# Designing a minibinder against an Mth938-like domain

This site on the Mth938-like domain-containing protein is built mostly from loops, where exposed hydrophobic side chains lie among polar groups, charges and open backbone. A binder has to cover the greasy parts without burying polar atoms that lack a partner.

Target sequence: MAGGGRPPRVEAYGFGEIVIDGRRYTSDVIIRPDGVLADWWRKEGHKLHLEDLDKALEAEPEVLVIGTGYSGLMKVPEEVQEALRERGLEVVVESTRRAWRTYNQLVDKGRRVVAAFHLTC

Starting binder, a 90-residue minibinder: HESPAERAAREQREELRLMYENLQAHLAFVRRLRMSPGLRRELIRRIREMMALVQGAEGLPPAESERLVSEKYNEVDRTYRRAVRAYAAQ

This is the structural model for those sequences.
């Protein structure tokens, strides 16, 4: 992890791959203020469950940015989004092609942001 | 003027088309990855199986097609994650 105390920054994204602080990842990732968690695994690959977000929520974000894949095909059920908002989070759900830029913008504004990005779907 | 049923059918067809195009992108990406030939062949086979499944899901009830596609997506994802871990270990 580069930068120690600074949040990670996404440098590039393409189908199945993402570059964060000079390191290339080819698995799904959770990006937290303290670092990148590689190999983010979900119970259902095509559909997000609240349980899939335990590691993201441990970081106590103000904003959770969910990237739904290159083509935006990962489903994020409304009840999951409602549960996150009931915890006090702002929730952003976008295709990963858009979400990585939103993540950077929120970080640049000083927000406490966690991202959960699916890279392929 | 489109009925609710007609809208659901159209949305299903559009989603399946997008899934097929996404799987074509996945196939192209796998061909670029550095991995053992055996794992590459297995992954390509599973992606092609998923492409055939998506084509065969057209016309099924939306809940049935979604369930079927989701089950096969999990198989492709597991194979892909195994291939990625093997590459990262080199």

The binder meets the target with its first and third helices. Each round mutates the parent, meaning the best design so far. All structures and binding outcomes here are computational estimates, and none has been measured.

Round 1. M19L, in helix 1, leaves the modelled interface about the same. Leucine rests against the target's Leu73 as methionine does, so either hydrophobic side chain seems adequate. The parent stays.

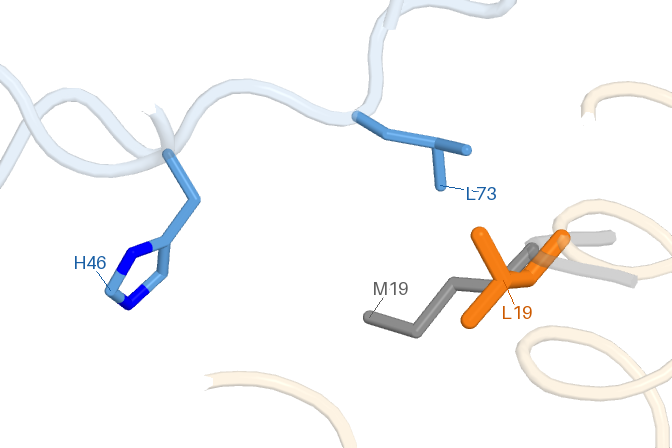
M19L near the target's His46 and Leu73, with the old side chain gray, the new one orange and target residues blue. Here and below, any dashes link polar atoms that lie close in one sampled model; the text goes by what most predictions agree on, which may be fewer bonds.

Round 2. With F29Q, in helix 1, the modelled interface deteriorates. Phenylalanine covers the target's Phe15, Gly16 and Glu17, whereas glutamine hydrogen-bonds to its Tyr70. The binder shifts, losing Leu18's contacts and Asn22's bond to the target's Ser71. The new polar contacts apparently cannot make up for the ring, and the mutation is dropped.

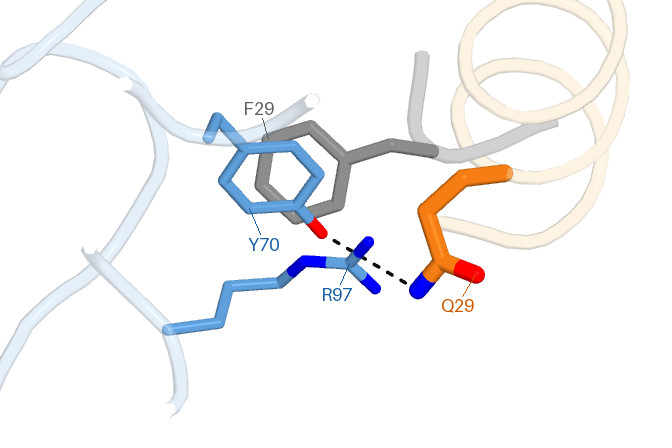
F29Q with the target's Tyr70 and Arg97, the old binder overlaid on the new pose.

Round 3. Y80H, in helix 3, improves the modelled interface. Tyrosine hydrogen-bonds to the backbone of the target's Thr26, while histidine settles against its Thr120. The binder's Arg81 loses a salt bridge to the target's Asp28 but also escapes the like charge of its Arg42. That relief or the smaller ring's fit may explain the gain. This becomes the parent.

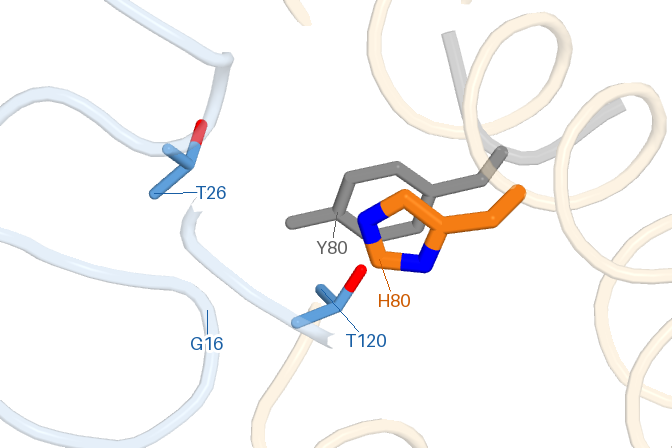
Y80H with the target's Gly16, Thr26 and Thr120.

Round 4. The modelled interface deteriorates with Y73L, in helix 3. Tyrosine lies against the target's Gly45, His46 and Cys121 and hydrogen-bonds to its His118. Leucine retains only His46 and Cys121, and a purely nonpolar side chain may suit this partly polar spot poorly. Tyr73 stays.

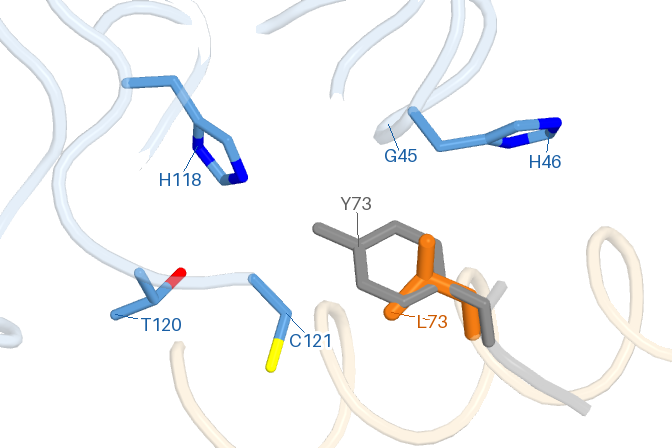
Y73L with the target's Gly45, His46, His118, Thr120 and Cys121.

Round 5. L18M in helix 1, with D77N and R85L in helix 3, makes no appreciable difference to the modelled interface. Met18 preserves contact with the target's Leu73, Asn77 sits closer against its Gly45, and Leu85 reaches its Asp39. The added contacts bring no net benefit, and none of the mutations is kept.

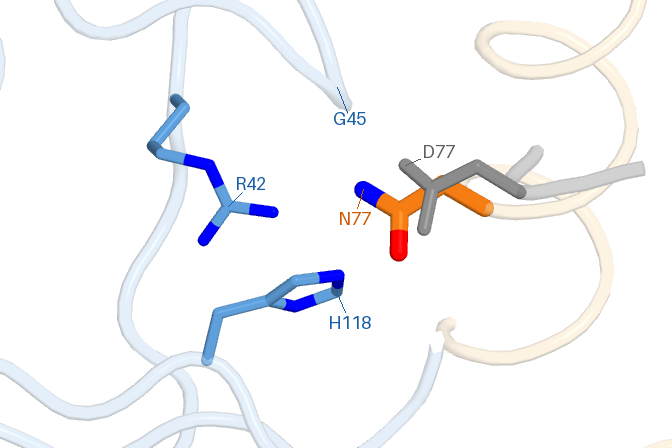
D77N with the target's Arg42, Gly45 and His118.

Round 6. N22H and R32H in helix 1 join R81F in helix 3, and the modelled interface deteriorates sharply. His22 still bonds to the target's Ser71 but loses asparagine's bond to the Thr120 backbone. His32 gives up the salt bridge to the target's Glu17, and Phe81 the bond to its Trp40 backbone. The binder moves, and any of these losses could contribute. The parent is retained.

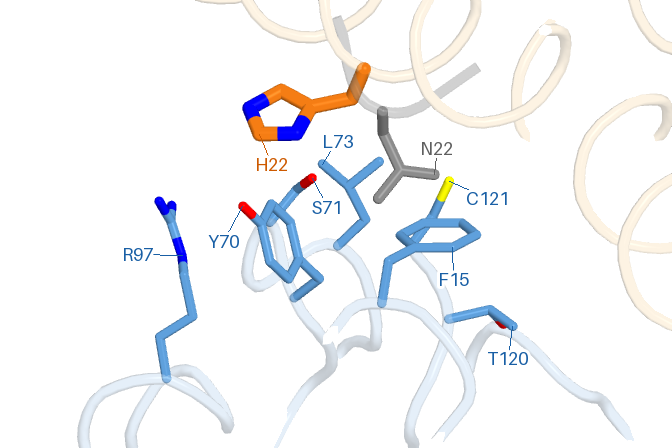
N22H with the target's Phe15, Tyr70, Ser71, Leu73, Arg97, Thr120 and Cys121.

Round 7. After E15Q, in helix 1, the modelled interface is essentially unchanged. The salt bridge to the target's Lys75 disappears, and glutamine only grazes its Leu73. That bridge may matter little, or new ones from the binder's Arg81 and Arg85 to the target's Asp39 may compensate. Glu15 stays.

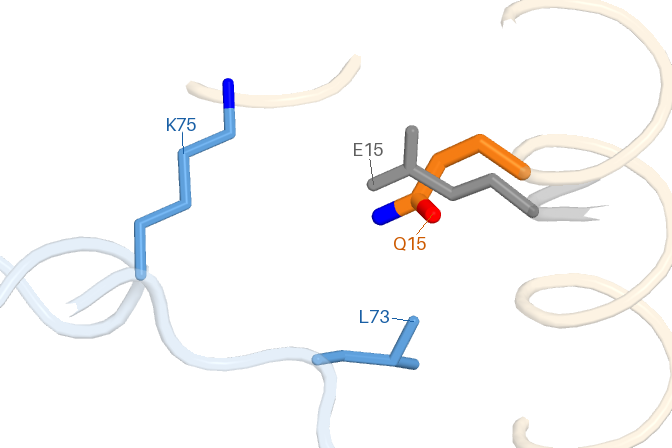
E15Q with the target's Leu73 and Lys75.

Round 8. Combining L18N and F29Y in helix 1 with R85F in helix 3 makes the modelled interface much worse. Asn18 loses leucine's contact with the target's Leu73. As the binder shifts, Tyr29 keeps the target's Phe15 but trades Gly16 and Glu17 for Tyr70. Position 85 has no lasting contact before or after. Disturbed helix 1 packing is a plausible cause, and the set is discarded.

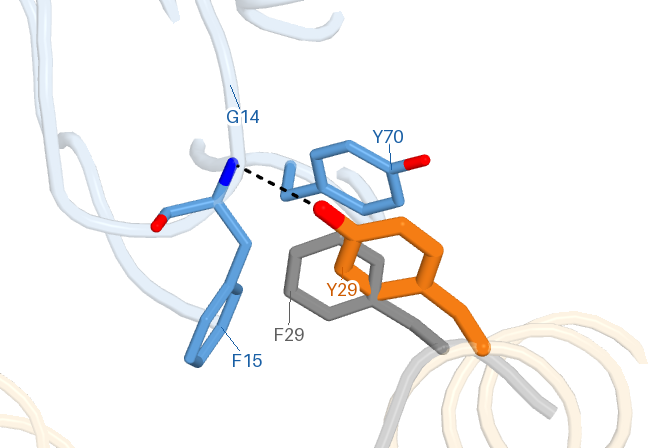
F29Y with the target's Gly14, Phe15 and Tyr70, the old binder overlaid on the new pose.

Round 9. Under L18M, F29Y and D77A, again spanning both helices, the modelled interface deteriorates severely. The binder cannot be placed reliably, so there are no new contacts to interpret. Suspicion falls on Tyr29, shared with round 8, since L18M is tolerated in round 5 and Asp77 only brushes the target. No round isolates F29Y, however. The parent stands.

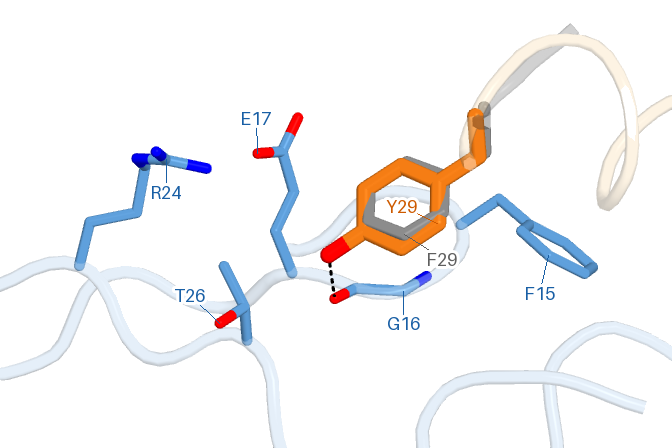
F29Y with the target's Phe15, Gly16, Glu17, Arg24 and Thr26.

Round 10. Y73G, N74Y and R85Y, all in helix 3, cause a large deterioration in the modelled interface. Gly73 loses all of tyrosine's contacts, and glycine can also destabilize a helix. Tyr74 leans on the target's His46 without asparagine's hydrogen bonds to that residue and the Gly45 backbone. Tyr85 finds no partner. The effects cannot be separated, and all are dropped.

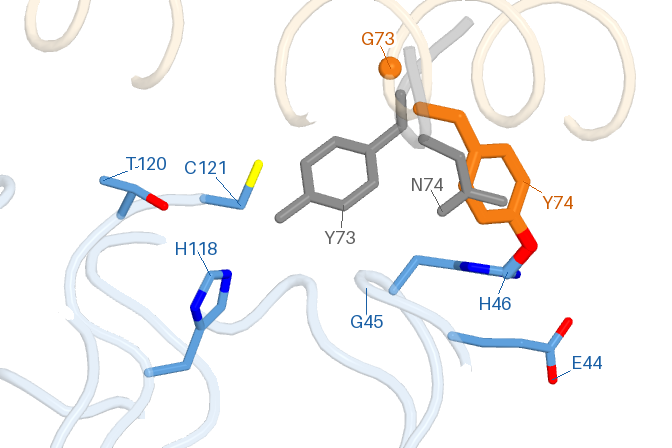
Y73G and N74Y with the target's Glu44, Gly45, His46, His118, Thr120 and Cys121.

Round 11. The modelled interface holds steady with D77E, in helix 3. Aspartate only skims the target's Gly45 and His118, while the longer glutamate hydrogen-bonds to its Thr120. The cost of stripping water from a carboxylate may cancel that gain. Asp77 stays.

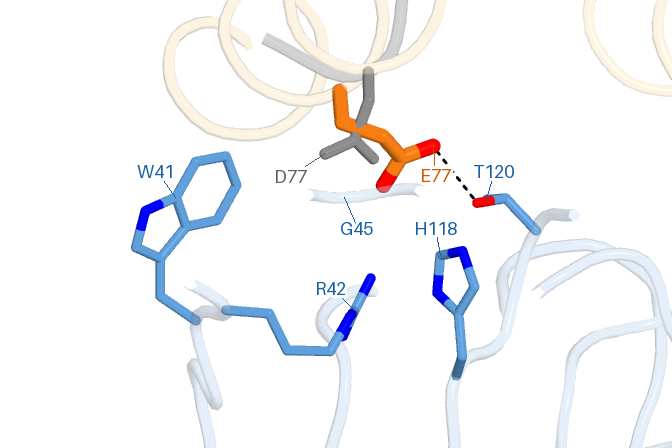
D77E with the target's Trp41, Arg42, Gly45, His118 and Thr120.

Round 12. Y73S, in helix 3, leaves the modelled interface level with the parent's. Serine replaces the ring's broad packing and its bond to the target's His118 with a hydrogen bond to His46. Set beside leucine in round 4, this suggests that polarity matters more here than bulk. The mutation is not adopted.

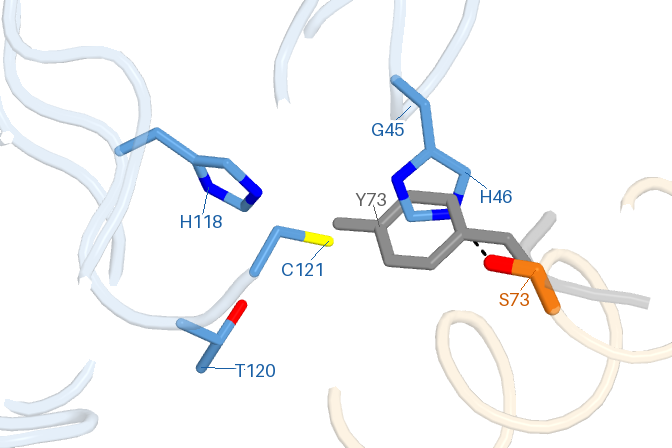
Y73S with the target's Gly45, His46, His118, Thr120 and Cys121.

Round 13. With H80S, in helix 3, the modelled interface neither improves nor deteriorates. Serine keeps contact with the target's Thr120 and adds its Phe15, while the binder shifts so that His26 replaces Asn22 in bonding to the target's Ser71. Position 80 seems to accept polar residues smaller than tyrosine. His80 remains.

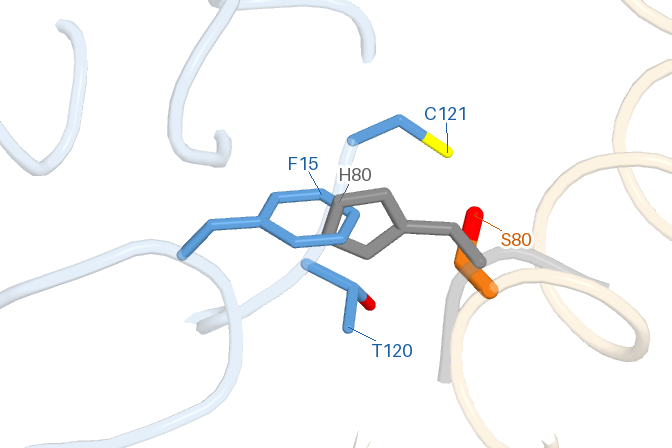
H80S with the target's Phe15, Thr120 and Cys121, the old binder overlaid on the new pose.

Round 14. N74L, in helix 3, makes the modelled interface deteriorate greatly. Leucine touches the target's His46 but cannot reproduce asparagine's hydrogen bonds to it and to the Gly45 backbone. The binder's Arg81 also moves near the target's Arg42. Because the side chains are similar in size, lost polarity is the likely cause, consistent with round 10. Asn74 is retained.

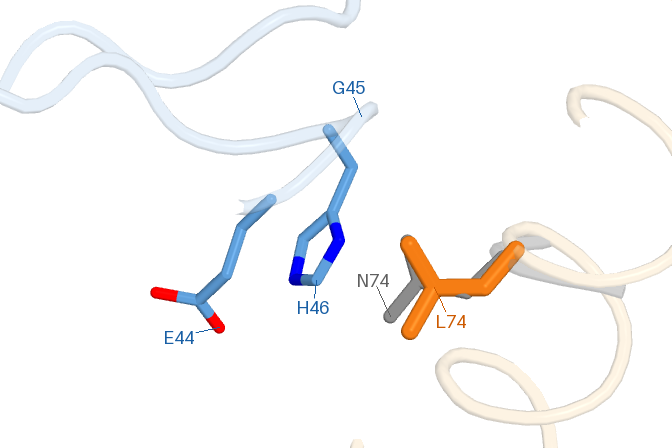
N74L with the target's Glu44, Gly45 and His46.

Round 15. H26L, in helix 1, makes the modelled interface improve greatly. Histidine touches only the target's Phe15 in the parent, whereas leucine also reaches its Thr120 and Cys121. The binder's Met19 and Leu23 close in on Cys121 too. This patch probably prefers a hydrocarbon side chain to a polar ring, and the design becomes the parent.

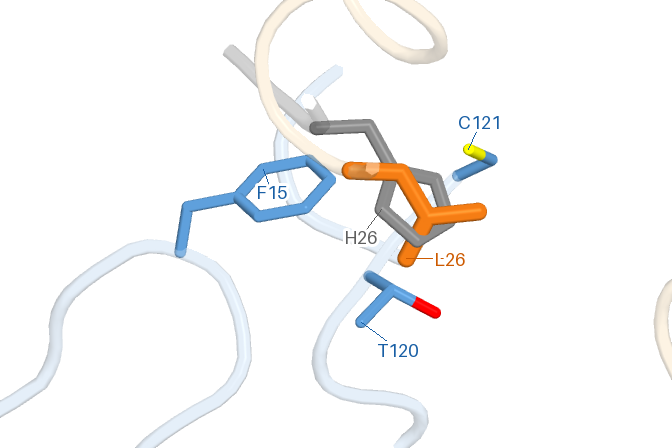
H26L with the target's Phe15, Thr120 and Cys121.

Round 16. With M19L and N22W in helix 1 and L33F in the following loop, the modelled interface deteriorates markedly. Leu19 keeps the target's Leu73 but loses its Cys121, Trp22 forfeits the bond to its Ser71, and Phe33 leaves its Thr26. The binder shifts, drawing Leu26 off the target's Thr120 and Cys121. Tryptophan's bulk may be responsible, though it is not tested alone. Nothing carries forward.

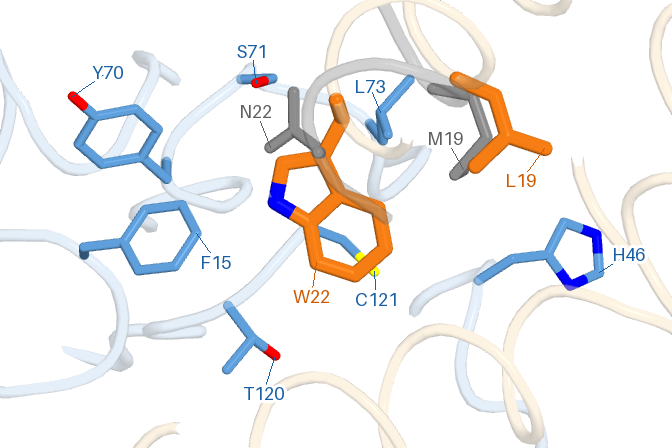
N22W and M19L with the target's Phe15, His46, Tyr70, Ser71, Leu73, Thr120 and Cys121.

Round 17. Y73F, H80G and R81W, in helix 3, leave the modelled interface far poorer. In a shifted pose, Phe73 keeps the target's His46 but exchanges Gly45 and Cys121 for Leu73. Positions 80 and 81 both lose the target's Trp41. The missing hydroxyl, the helical glycine and the lost packing could each contribute, and the parent is unchanged.

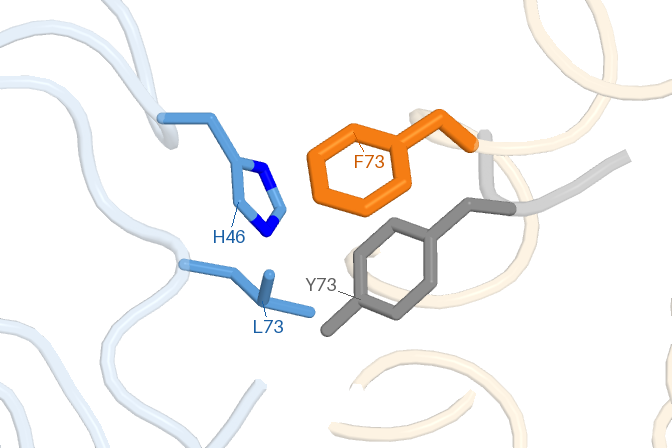
Y73F with the target's His46 and Leu73, the old binder overlaid on the new pose.

Round 18. Y73N, in helix 3, has little effect on the modelled interface. Asparagine keeps the target's His46 and Cys121 but loses Gly45. The binder repositions, loosening Leu26 while Glu21 gains bonds to the target's Ser71 and Arg97. A small polar residue is again tolerated, but Tyr73 stays.

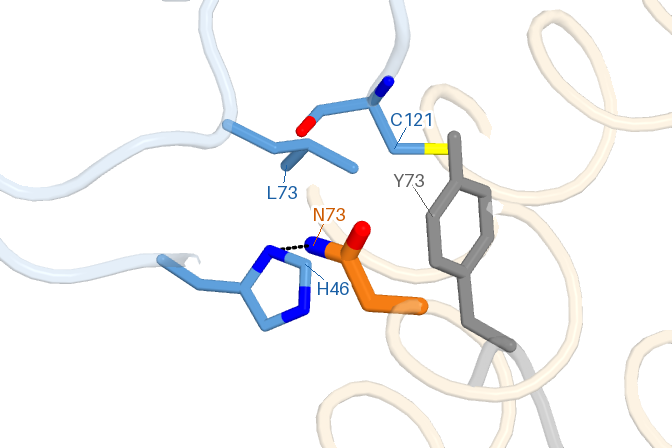
Y73N with the target's His46, Leu73 and Cys121, the old binder overlaid on the new pose.

Round 19. Given S70E, E71R and K72F, in helix 3, the modelled interface improves. None of the original residues has a lasting target contact. Phe72 now lies against the target's Leu73 and Cys121, Glu70 grazes its His46, and Arg71 remains unengaged. The binder shifts, and Asn22 regains its bond to the target's Thr120 backbone. The added hydrophobic cover is a plausible explanation, though no mutation is isolated. All are kept.

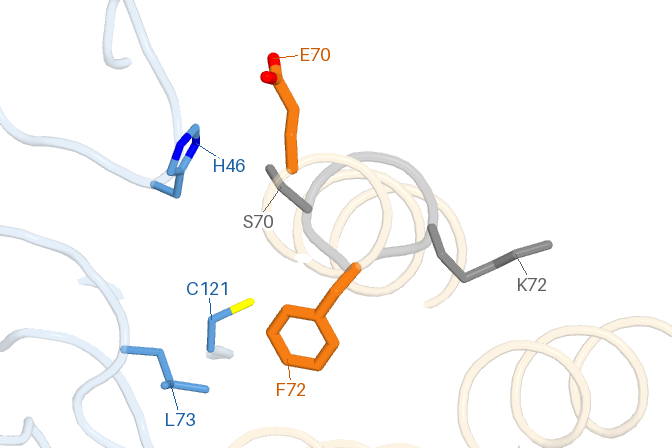
K72F and S70E with the target's His46, Leu73 and Cys121, the old binder overlaid on the new pose.

The best design overall carries H26L, S70E, E71R, K72F and Y80H. Its interface is confidently modelled and predicted to be far better than the starting one.

Final sequence: HESPAERAAREQREELRLMYENLQALLAFVRRLRMSPGLRRELIRRIREMMALVQGAEGLPPAESERLVERFYNEVDRTHRRAVRAYAAQ

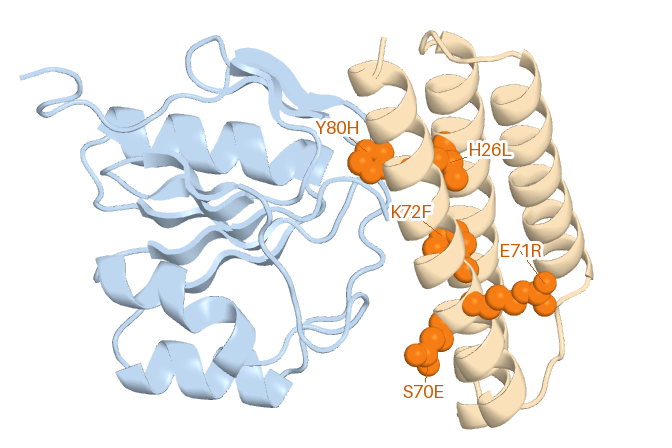
The final complex, with the target pale blue, the binder pale orange and side chains that differ from the start as orange spheres.

The predictions favor hydrophobic cover over the target's Phe15, Leu73 and Cys121. The binder's Leu26 and Phe29 serve Phe15, leucine or methionine at 18 and 19 serves Leu73, and Phe72 spans Leu73 and Cys121, with its individual value untested.

Around this cover, they favor compact polar side chains: Asn22 toward the target's Ser71 and Thr120 backbone, histidine or serine at 80 near its Thr120, and Asn74, although its bonds to the target's Gly45 and His46 are not evident in the final model. Position 73 accepts tyrosine, serine or asparagine. The binder's Glu21 and Arg32 pair with the target's Arg97 and Glu17, while Glu15's salt bridge appears dispensable.

The predictions argue against leucine at 73 or 74 and glutamine at 29. Less certainly, because they appear only in combinations, they disfavor larger residues at 22, tyrosine at 29, aromatics at 81 and glycine within helix 3.